Interviewer: The target is RPABC3, a subunit of eukaryotic RNA polymerases I, II and III.

Target sequence: MSTDNILFQDIFDIKDLDPQGKRFDRVSRLVARSENYEMDLTLDFNAEIYPLKVGEKFSLVLASSLSLEANANSSGVEKKESWRERAPGERDLSDEYEYVMFGKVYRYEDSNKGASAGQQVSVYVSYGGLLMCLEGDYRHLQNLTVGENIYLLIRK

Starting minibinder: MDLDDVESVIIYLQEVKVRGEIYLNRMFYYYDKDGNVIDIDFGSIKVEEEDMDEAVYELLLKVLEDFELIEEDDGVFTFRIKER

The two are predicted to dock like this:
Amino acid sequence: MSTDNILFQDIFDIKDLDPQGKRFDRVSRLVARSENYEMDLTLDFNAEIYPLKVGEKFSLVLASSLSLEANANSSGVEKKESWRERAPGERDLSDEYEYVMFGKVYRYEDSNKGASAGQQVSVYVSYGGLLMCLEGDYRHLQNLTVGENIYLLIRK
Amino acid sequence: MDLDDVESVIIYLQEVKVRGEIYLNRMFYYYDKDGNVIDIDFGSIKVEEEDMDEAVYELLLKVLEDFELIEEDDGVFTFRIKER
Repeated sequence: MSTDNILFQDIFDIKDLDPQGKRFDRVSRLVARSENYEMDLTLDFNAEIYPLKVGEKFSLVLASSLSLEANANSSGVEKKESWRERAPGERDLSDEYEYVMFGKVYRYEDSNKGASAGQQVSVYVSYGGLLMCLEGDYRHLQNLTVGENIYLLIRK
Repeated sequence: MDLDDVESVIIYLQEVKVRGEIYLNRMFYYYDKDGNVIDIDFGSIKVEEEDMDEAVYELLLKVLEDFELIEEDDGVFTFRIKER
């Protein structure tokens, strides 16, 4: 089953682009809300090569590996320790998606301290300097660990 | 950009796949001697998979003209300005 390496999956609805203005001409920051798990997302992405618009929806997957192996049991323990680690010519999960980045989880924290918000967390990931914040119920984000390398996969 | 104020640069290199095409993303953070970011430069270049090593090599050689490599960790390169 190829889903052992899936750490998070949802569909996001883009609510805003570059709400604080553009940092760079080639990069945009999207703000989105998920359909299934009520997640709030901010994500820097290469808008020059993969343009997205307010009102569009996209599928987002966070994965520990791109493997499609049905009998692979380890999730994230079989380390992809290189930013260019790929098996030449092999079909993998990235073939099913339109935009794929590799990054590292660098921060995981309570997003609001208090009894009513004690179940909310914020996870921060850097994809070669392009930043993501994913915020929501910890039960849907508990497979993400600081220091872990992950893939971001998007398709419309 | 004038390098007079630059003490160091951190370069993030990343392979990105978009609609079956492979790109080399590069993000340069330029710092002054006090650790403040003075400039950020982002670029993306379409590269065939078999040419990626050469593309990375050529990019780093260009940086080495003015900077010396201090540290490398999984696609993140820290450079310091050469003494003039």

Designer: Every structure and binding outcome here is predicted, and none is measured.

Interviewer: What do the binder mutations p.Val18Ala and p.Tyr23Arg do?

Designer: The variant is predicted to bind worse, so the starting design remains the parent, the best so far. Both positions still touch target Ile49, but Ala18, on the first strand, loses target Tyr50. Alanine may be too small for this hydrophobic patch.

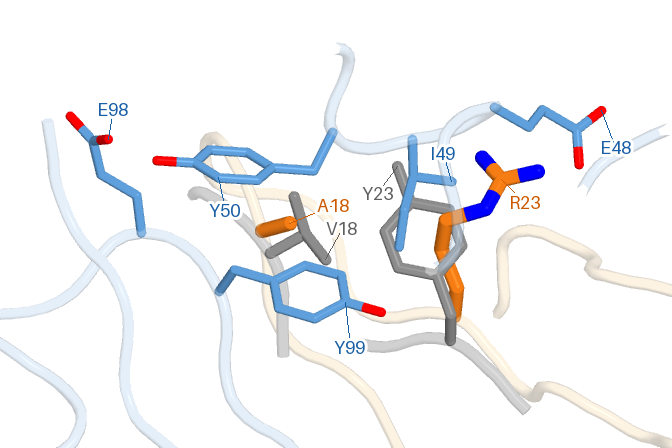
Mutations p.Val18Ala and p.Tyr23Arg, with old side chains gray, new ones orange, and target Ile49, Tyr50 and Tyr99 blue. Dashes in these pictures mark polar contacts in a single prediction; the description keeps to bonds found in a majority of the models.

Interviewer: And p.Tyr23Phe, p.Asn25Pro and p.Asp53His?

Designer: They are predicted to impair binding severely. No reliable pose emerges, so contacts cannot explain it. Proline lacks a backbone amide hydrogen and might disrupt the binder's second strand.

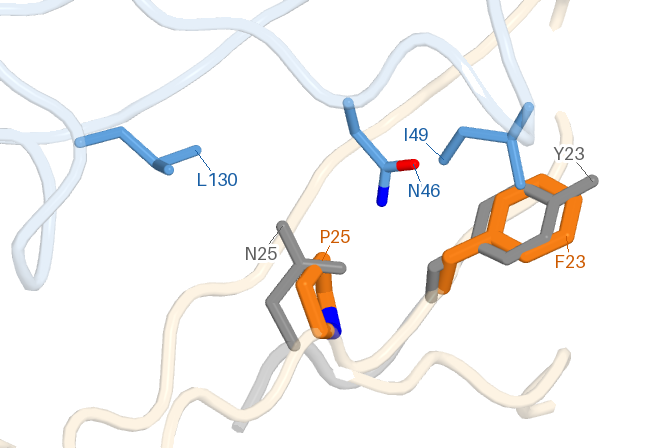
Mutations p.Tyr23Phe and p.Asn25Pro with target Asn46, Ile49 and Leu130.

Interviewer: What about p.Val16Ile, p.Leu24Asp and p.Val56Met?

Designer: Predicted binding hardly changes, and the parent stays. Binder position 16 loosens against target Tyr99 and Met101, while position 24 trades contact with target Trp83 for a possibly compensating salt bridge to Arg84.

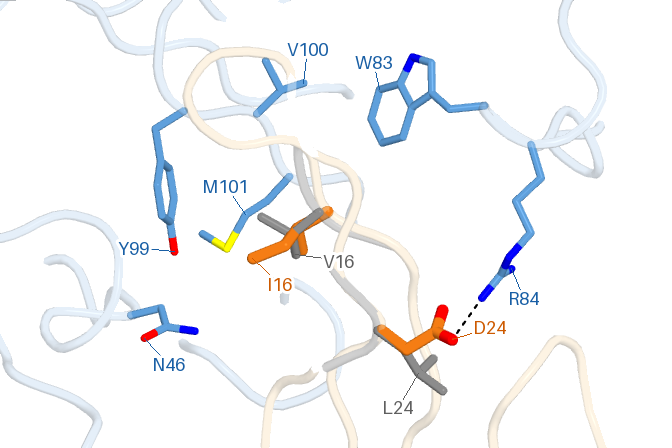
Mutations p.Val16Ile and p.Leu24Asp with target Trp83, Arg84, Tyr99 and Met101.

Interviewer: How do p.Gln14Met, p.Glu15Arg and p.Ser44Ala fare?

Designer: This variant is predicted to bind like the parent and is set aside. Binder positions 14 and 44 lose hydrogen bonds. Position 15 gives up its salt bridge to target Arg86 but gains a backbone hydrogen bond with Trp83.

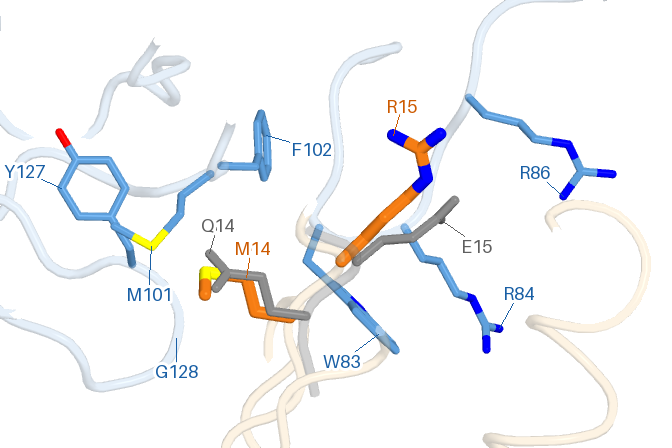
Mutations p.Gln14Met and p.Glu15Arg with target Trp83, Arg86 and Phe102.

Interviewer: What happens with p.Leu24Met and p.Asp74Lys?

Designer: Predicted binding stays level, so neither is kept. Both positions let go of target Trp83, but binder Lys17 now touches it, perhaps offsetting the loss.

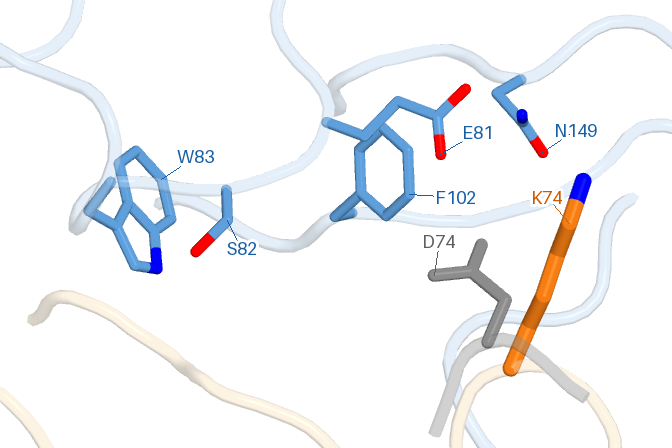
Mutation p.Asp74Lys with target Glu81, Ser82 and Trp83.

Interviewer: And a round of p.Val16Lys, p.Arg19Glu and p.Phe42Asp?

Designer: That design is predicted to bind far worse, with no dependable pose. In the parent, Val16 and Phe42 meet hydrophobic target residues, and Arg19 forms a salt bridge with target Glu98. Buried charges and repulsion between acids are both plausible causes.

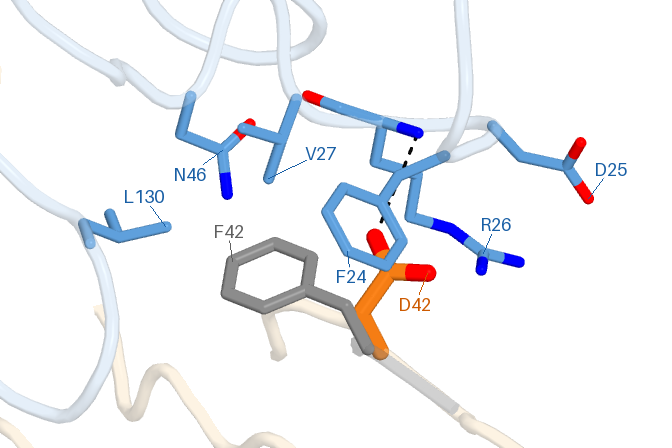
Mutation p.Phe42Asp with target Arg26, Val27 and Leu130.

Interviewer: What about p.Asn25Gln and p.Asp74Glu?

Designer: They are predicted to improve binding, making this the new parent. Binder Asn25 only grazes target Asn46, whereas Gln25 hydrogen-bonds to it, presumably through its longer reach. Loop position 74 loses its hydrogen bond to target Trp83. Neither mutation is tested alone, so the credit belongs to the pair.

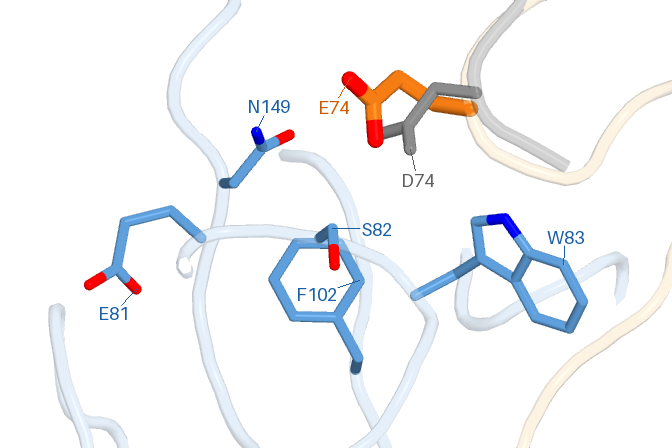
Mutation p.Asp74Glu with target Glu81, Ser82 and Trp83.

Interviewer: How do p.Leu13Ile and p.Glu15Asp compare?

Designer: They leave predicted binding about the same and are dropped. Binder Ile13 still rests against target Trp83. The shorter Asp15 loses hydrogen bonds to target Trp83 and Glu85, suggesting these contribute little.

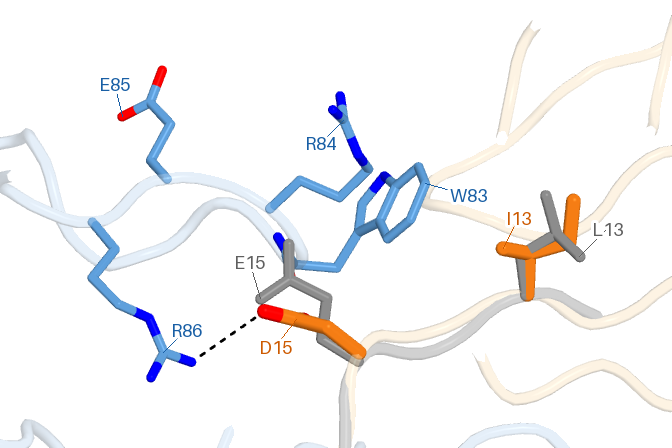
Mutations p.Glu15Asp and p.Leu13Ile with target Trp83, Arg84 and Glu85.

Interviewer: And p.Tyr12Phe, p.Tyr23Asp and p.Asp53Arg?

Designer: Together they are predicted to impair binding greatly. Binder Phe12 keeps its contact with target Gly128, but helix position 53 loses its salt bridge to target Arg84, and Asp23 puts a charge against the target's nonpolar Ile49. Either change could be costly.

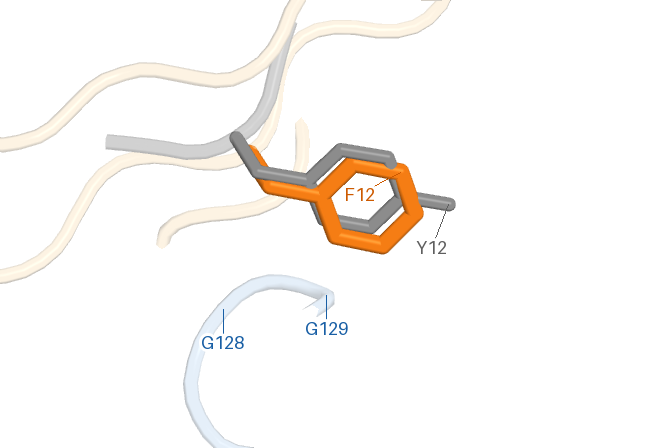
Mutation p.Tyr12Phe with target Gly128 and Gly129.

Interviewer: What do p.Glu15Ala and p.Val18Leu do?

Designer: The variant is predicted to bind about as well, leaving the parent in place. Binder Ala15 retains the backbone hydrogen bond with target Trp83. Leu18 covers target Ile49, Tyr50 and Tyr99 as valine does, so a slightly larger aliphatic group seems tolerated.

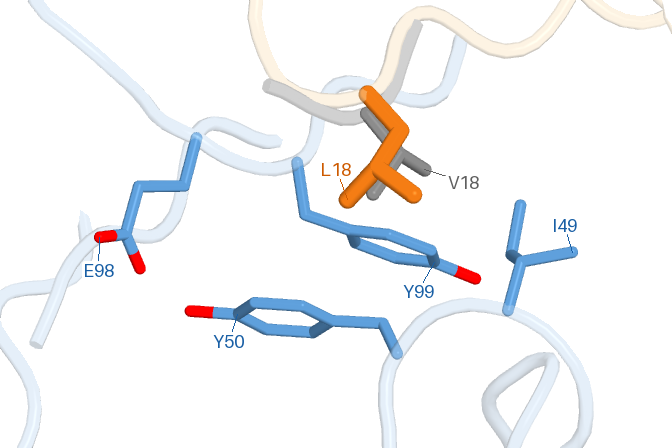
Mutation p.Val18Leu with target Ile49, Tyr50 and Tyr99.

Interviewer: What about p.Gln14Tyr and p.Val56Asn?

Designer: This pair is predicted to impair binding. Binder position 14 loses hydrogen bonds to the target backbone at Phe102 and Tyr127, and helix position 56 leaves target Trp83. The earlier Met14 variant also loses those bonds without a net penalty, so tyrosine's bulk or the polar Asn56 may matter more.

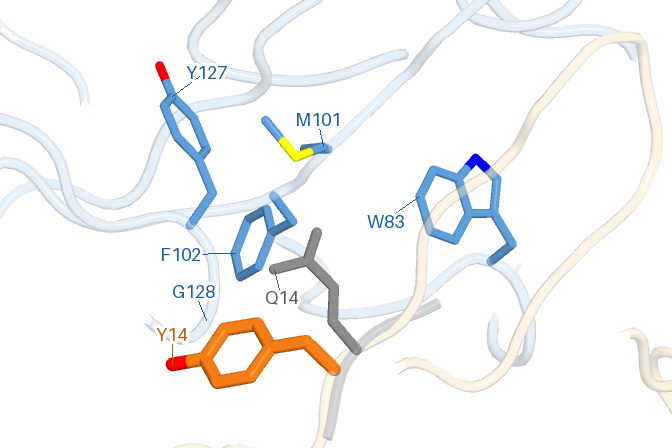
Mutation p.Gln14Tyr with target Phe102, Tyr127 and Gly128.

Interviewer: And p.Ser44Asp with p.Gly75Leu?

Designer: No real change in binding is predicted, and neither carries forward. Binder Asp44 preserves the hydrogen bond to target Asn46 but sits near the like-charged Glu48. The binder's Leu75 makes no lasting contact.

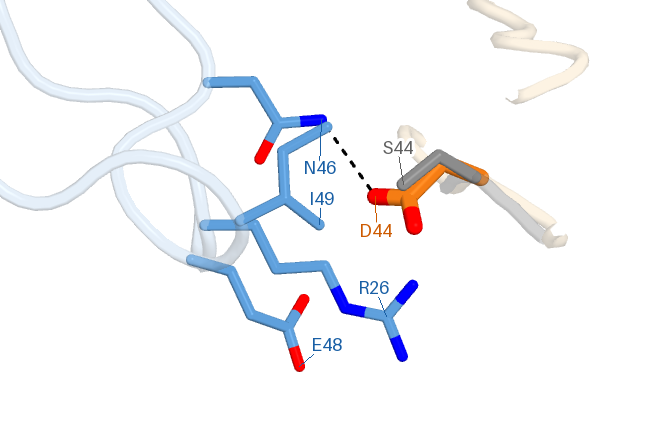
Mutation p.Ser44Asp with target Asn46 and Glu48.

Interviewer: How does the round with p.Gln14Ser and p.Gly43Arg go?

Designer: The design is predicted to bind far better and becomes the parent. Arg43, on the binder's third strand, lies against target Arg26 despite their matching charges, where glycine only brushes it. Binder Ser14 gives up glutamine's hydrogen bonds, while Glu74 gains a salt bridge to target Lys104. Added contact at 43 or less crowding at 14 might help, but the contacts do not clearly explain so large a gain.

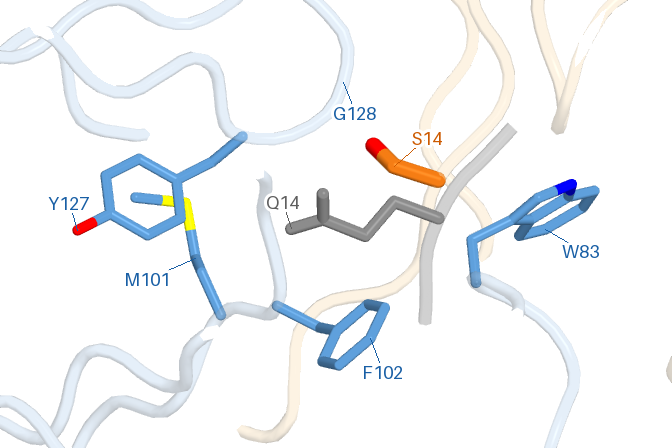
Mutation p.Gln14Ser with target Phe102, Tyr127 and Gly128.

Interviewer: What about p.Val18Glu, p.Tyr23Phe and p.Glu49Arg?

Designer: They are predicted to impair binding sharply, despite a new salt bridge from binder Arg49 to target Glu85. Binder Phe23 still meets target Ile49, but Glu18 loses target Tyr99 and brings a carboxylate into a hydrophobic patch, where shedding water is probably expensive.

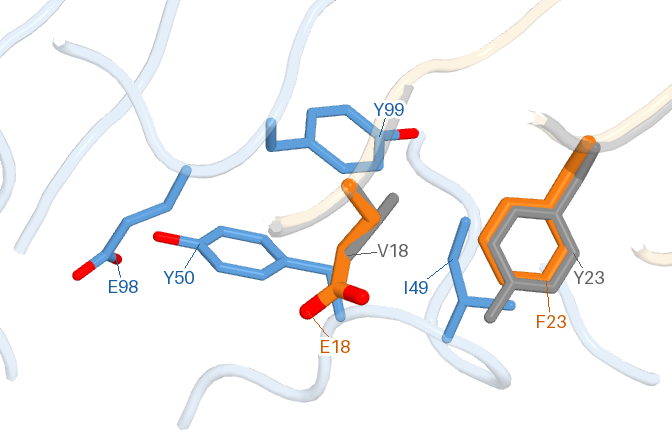
Mutations p.Val18Glu and p.Tyr23Phe with target Ile49, Tyr50 and Tyr99.

Interviewer: And p.Val18Ile, p.Arg19Leu and p.Glu49Leu?

Designer: Predicted binding is much the same, so the parent stands. Binder Ile18 keeps valine's partners, and Leu49 reaches target Trp83 and Arg84. Binder Leu19 retains contact with target Tyr50 and the backbone hydrogen bond to Glu98, suggesting that arginine's charge is dispensable there.

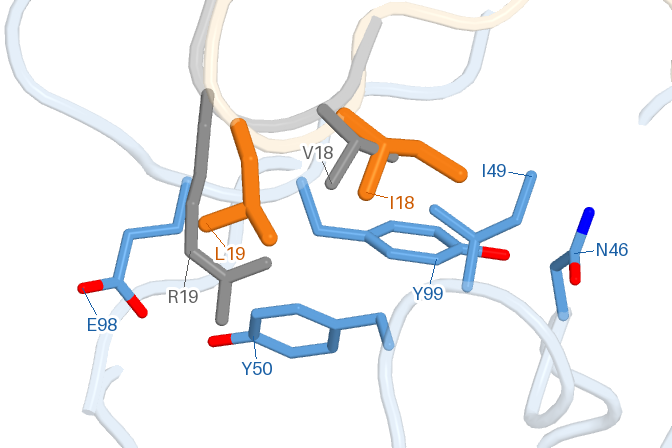
Mutations p.Val18Ile and p.Arg19Leu with target Ile49, Tyr50 and Glu98.

Interviewer: What happens with p.Phe42Trp and p.Glu49Gln?

Designer: The result is predicted to bind much worse. Binder position 42 exchanges target Phe24 for Arg26, which binder Arg43 no longer rests against, and Gln49 reaches target Arg86. The larger ring may fit poorly, though its effect is not isolated.

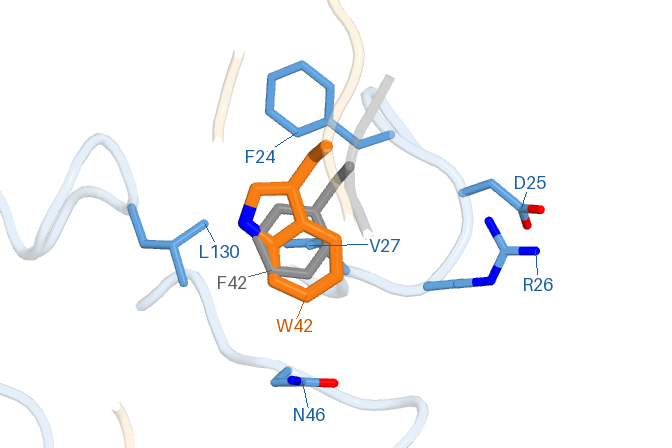
Mutation p.Phe42Trp with target Phe24, Arg26, Val27 and Leu130.

Interviewer: How about p.Leu13Phe and p.Arg43His?

Designer: These mutations are predicted to impair binding. Binder Phe13 adds only a glancing contact with target Gly128, while His43 scarcely reaches target Arg26. That fits the idea that arginine's length is useful here.

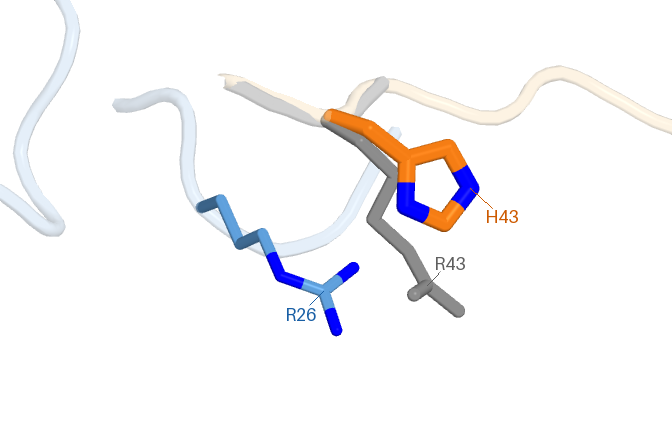
Mutation p.Arg43His with target Arg26.

Interviewer: And p.Met27Thr, p.Ser44Asn and p.Glu49Ser?

Designer: The variant is predicted to bind worse than the parent. Binder Asn44 keeps the hydrogen bond to target Asn46, but Thr27, on the second strand, largely loses methionine's contacts with target Phe24 and Gly129. Threonine may be too short and polar for that surface.

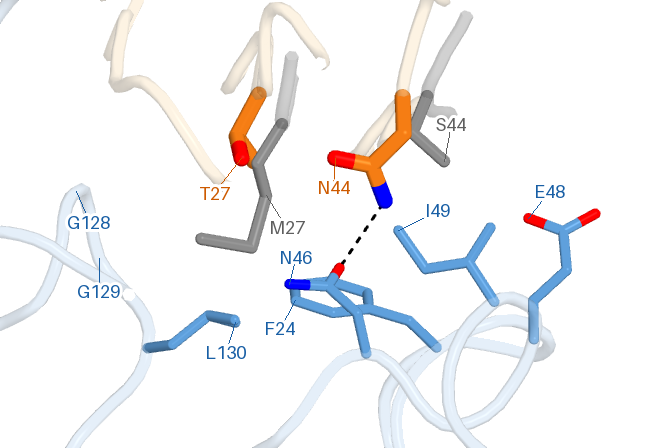
Mutations p.Met27Thr and p.Ser44Asn with target Phe24, Asn46 and Gly129.

Interviewer: What about p.Glu15Arg, p.Met27Leu and p.Ser44Ala?

Designer: This combination is predicted to improve binding and is kept. Binder Leu27 preserves the contacts with target Phe24 and Gly129. Binder positions 25 and 44 stop hydrogen-bonding to target Asn46, while Ser14 and Gln25 gain bonds to the target backbone at Phe102 and Tyr127, respectively. Binder Arg15 makes only faint contact. The interface may settle more snugly, but no single mutation can claim the gain.

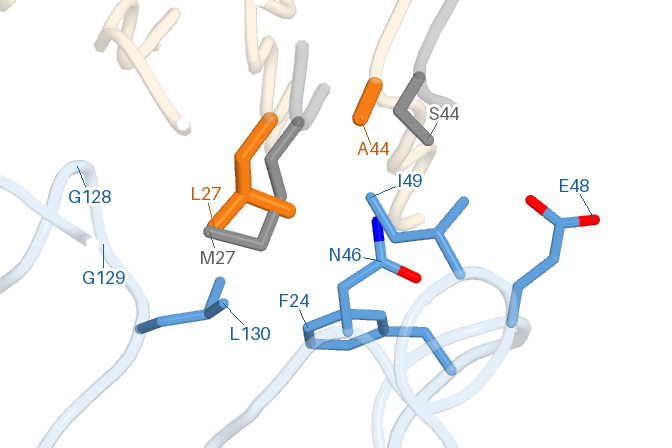
Mutations p.Met27Leu and p.Ser44Ala with target Phe24, Asn46 and Gly129.

Interviewer: Which design is best overall?

Designer: That last one, which is predicted to bind far better than the start. It carries p.Gln14Ser, p.Glu15Arg, p.Asn25Gln, p.Met27Leu, p.Gly43Arg, p.Ser44Ala and p.Asp74Glu.

Final sequence: MDLDDVESVIIYLSRVKVRGEIYLQRLFYYYDKDGNVIDIDFRAIKVEEEDMDEAVYELLLKVLEDFELIEEDEGVFTFRIKER

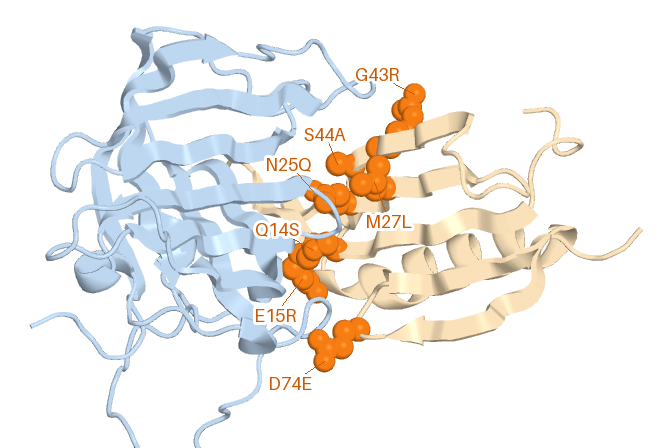
The final complex, with the target pale blue, the binder pale orange and side chains that differ from the start as orange spheres.

Interviewer: What does this target want from a binder?

Designer: The predictions favor backbone pairing flanked by hydrophobic contacts. Binder Lys17 and Arg19 pair with the target backbone at Val100 and Glu98, and the lysine also forms a salt bridge with target Asp95. Binder Val16, Val18 and Tyr23 cover the target's Ile49, Tyr50, Tyr99 and Met101, with valine, leucine or isoleucine suiting position 18.

Around target Phe24, the favored binder residues are leucine or methionine at 27, isoleucine at 40 and phenylalanine at 42. The best model also has a small Ser14 and a longer Gln25 bonding to the target backbone, Arg43 against target Arg26, and Glu74 paired with target Lys104, though each arrives alongside another mutation.

The predictions argue against charges on the hydrophobic patches, proline in the second strand, undersized side chains at 18 or 27, and tyrosine at 14 or tryptophan at 42. Each of these cautions is inferred from combined mutations.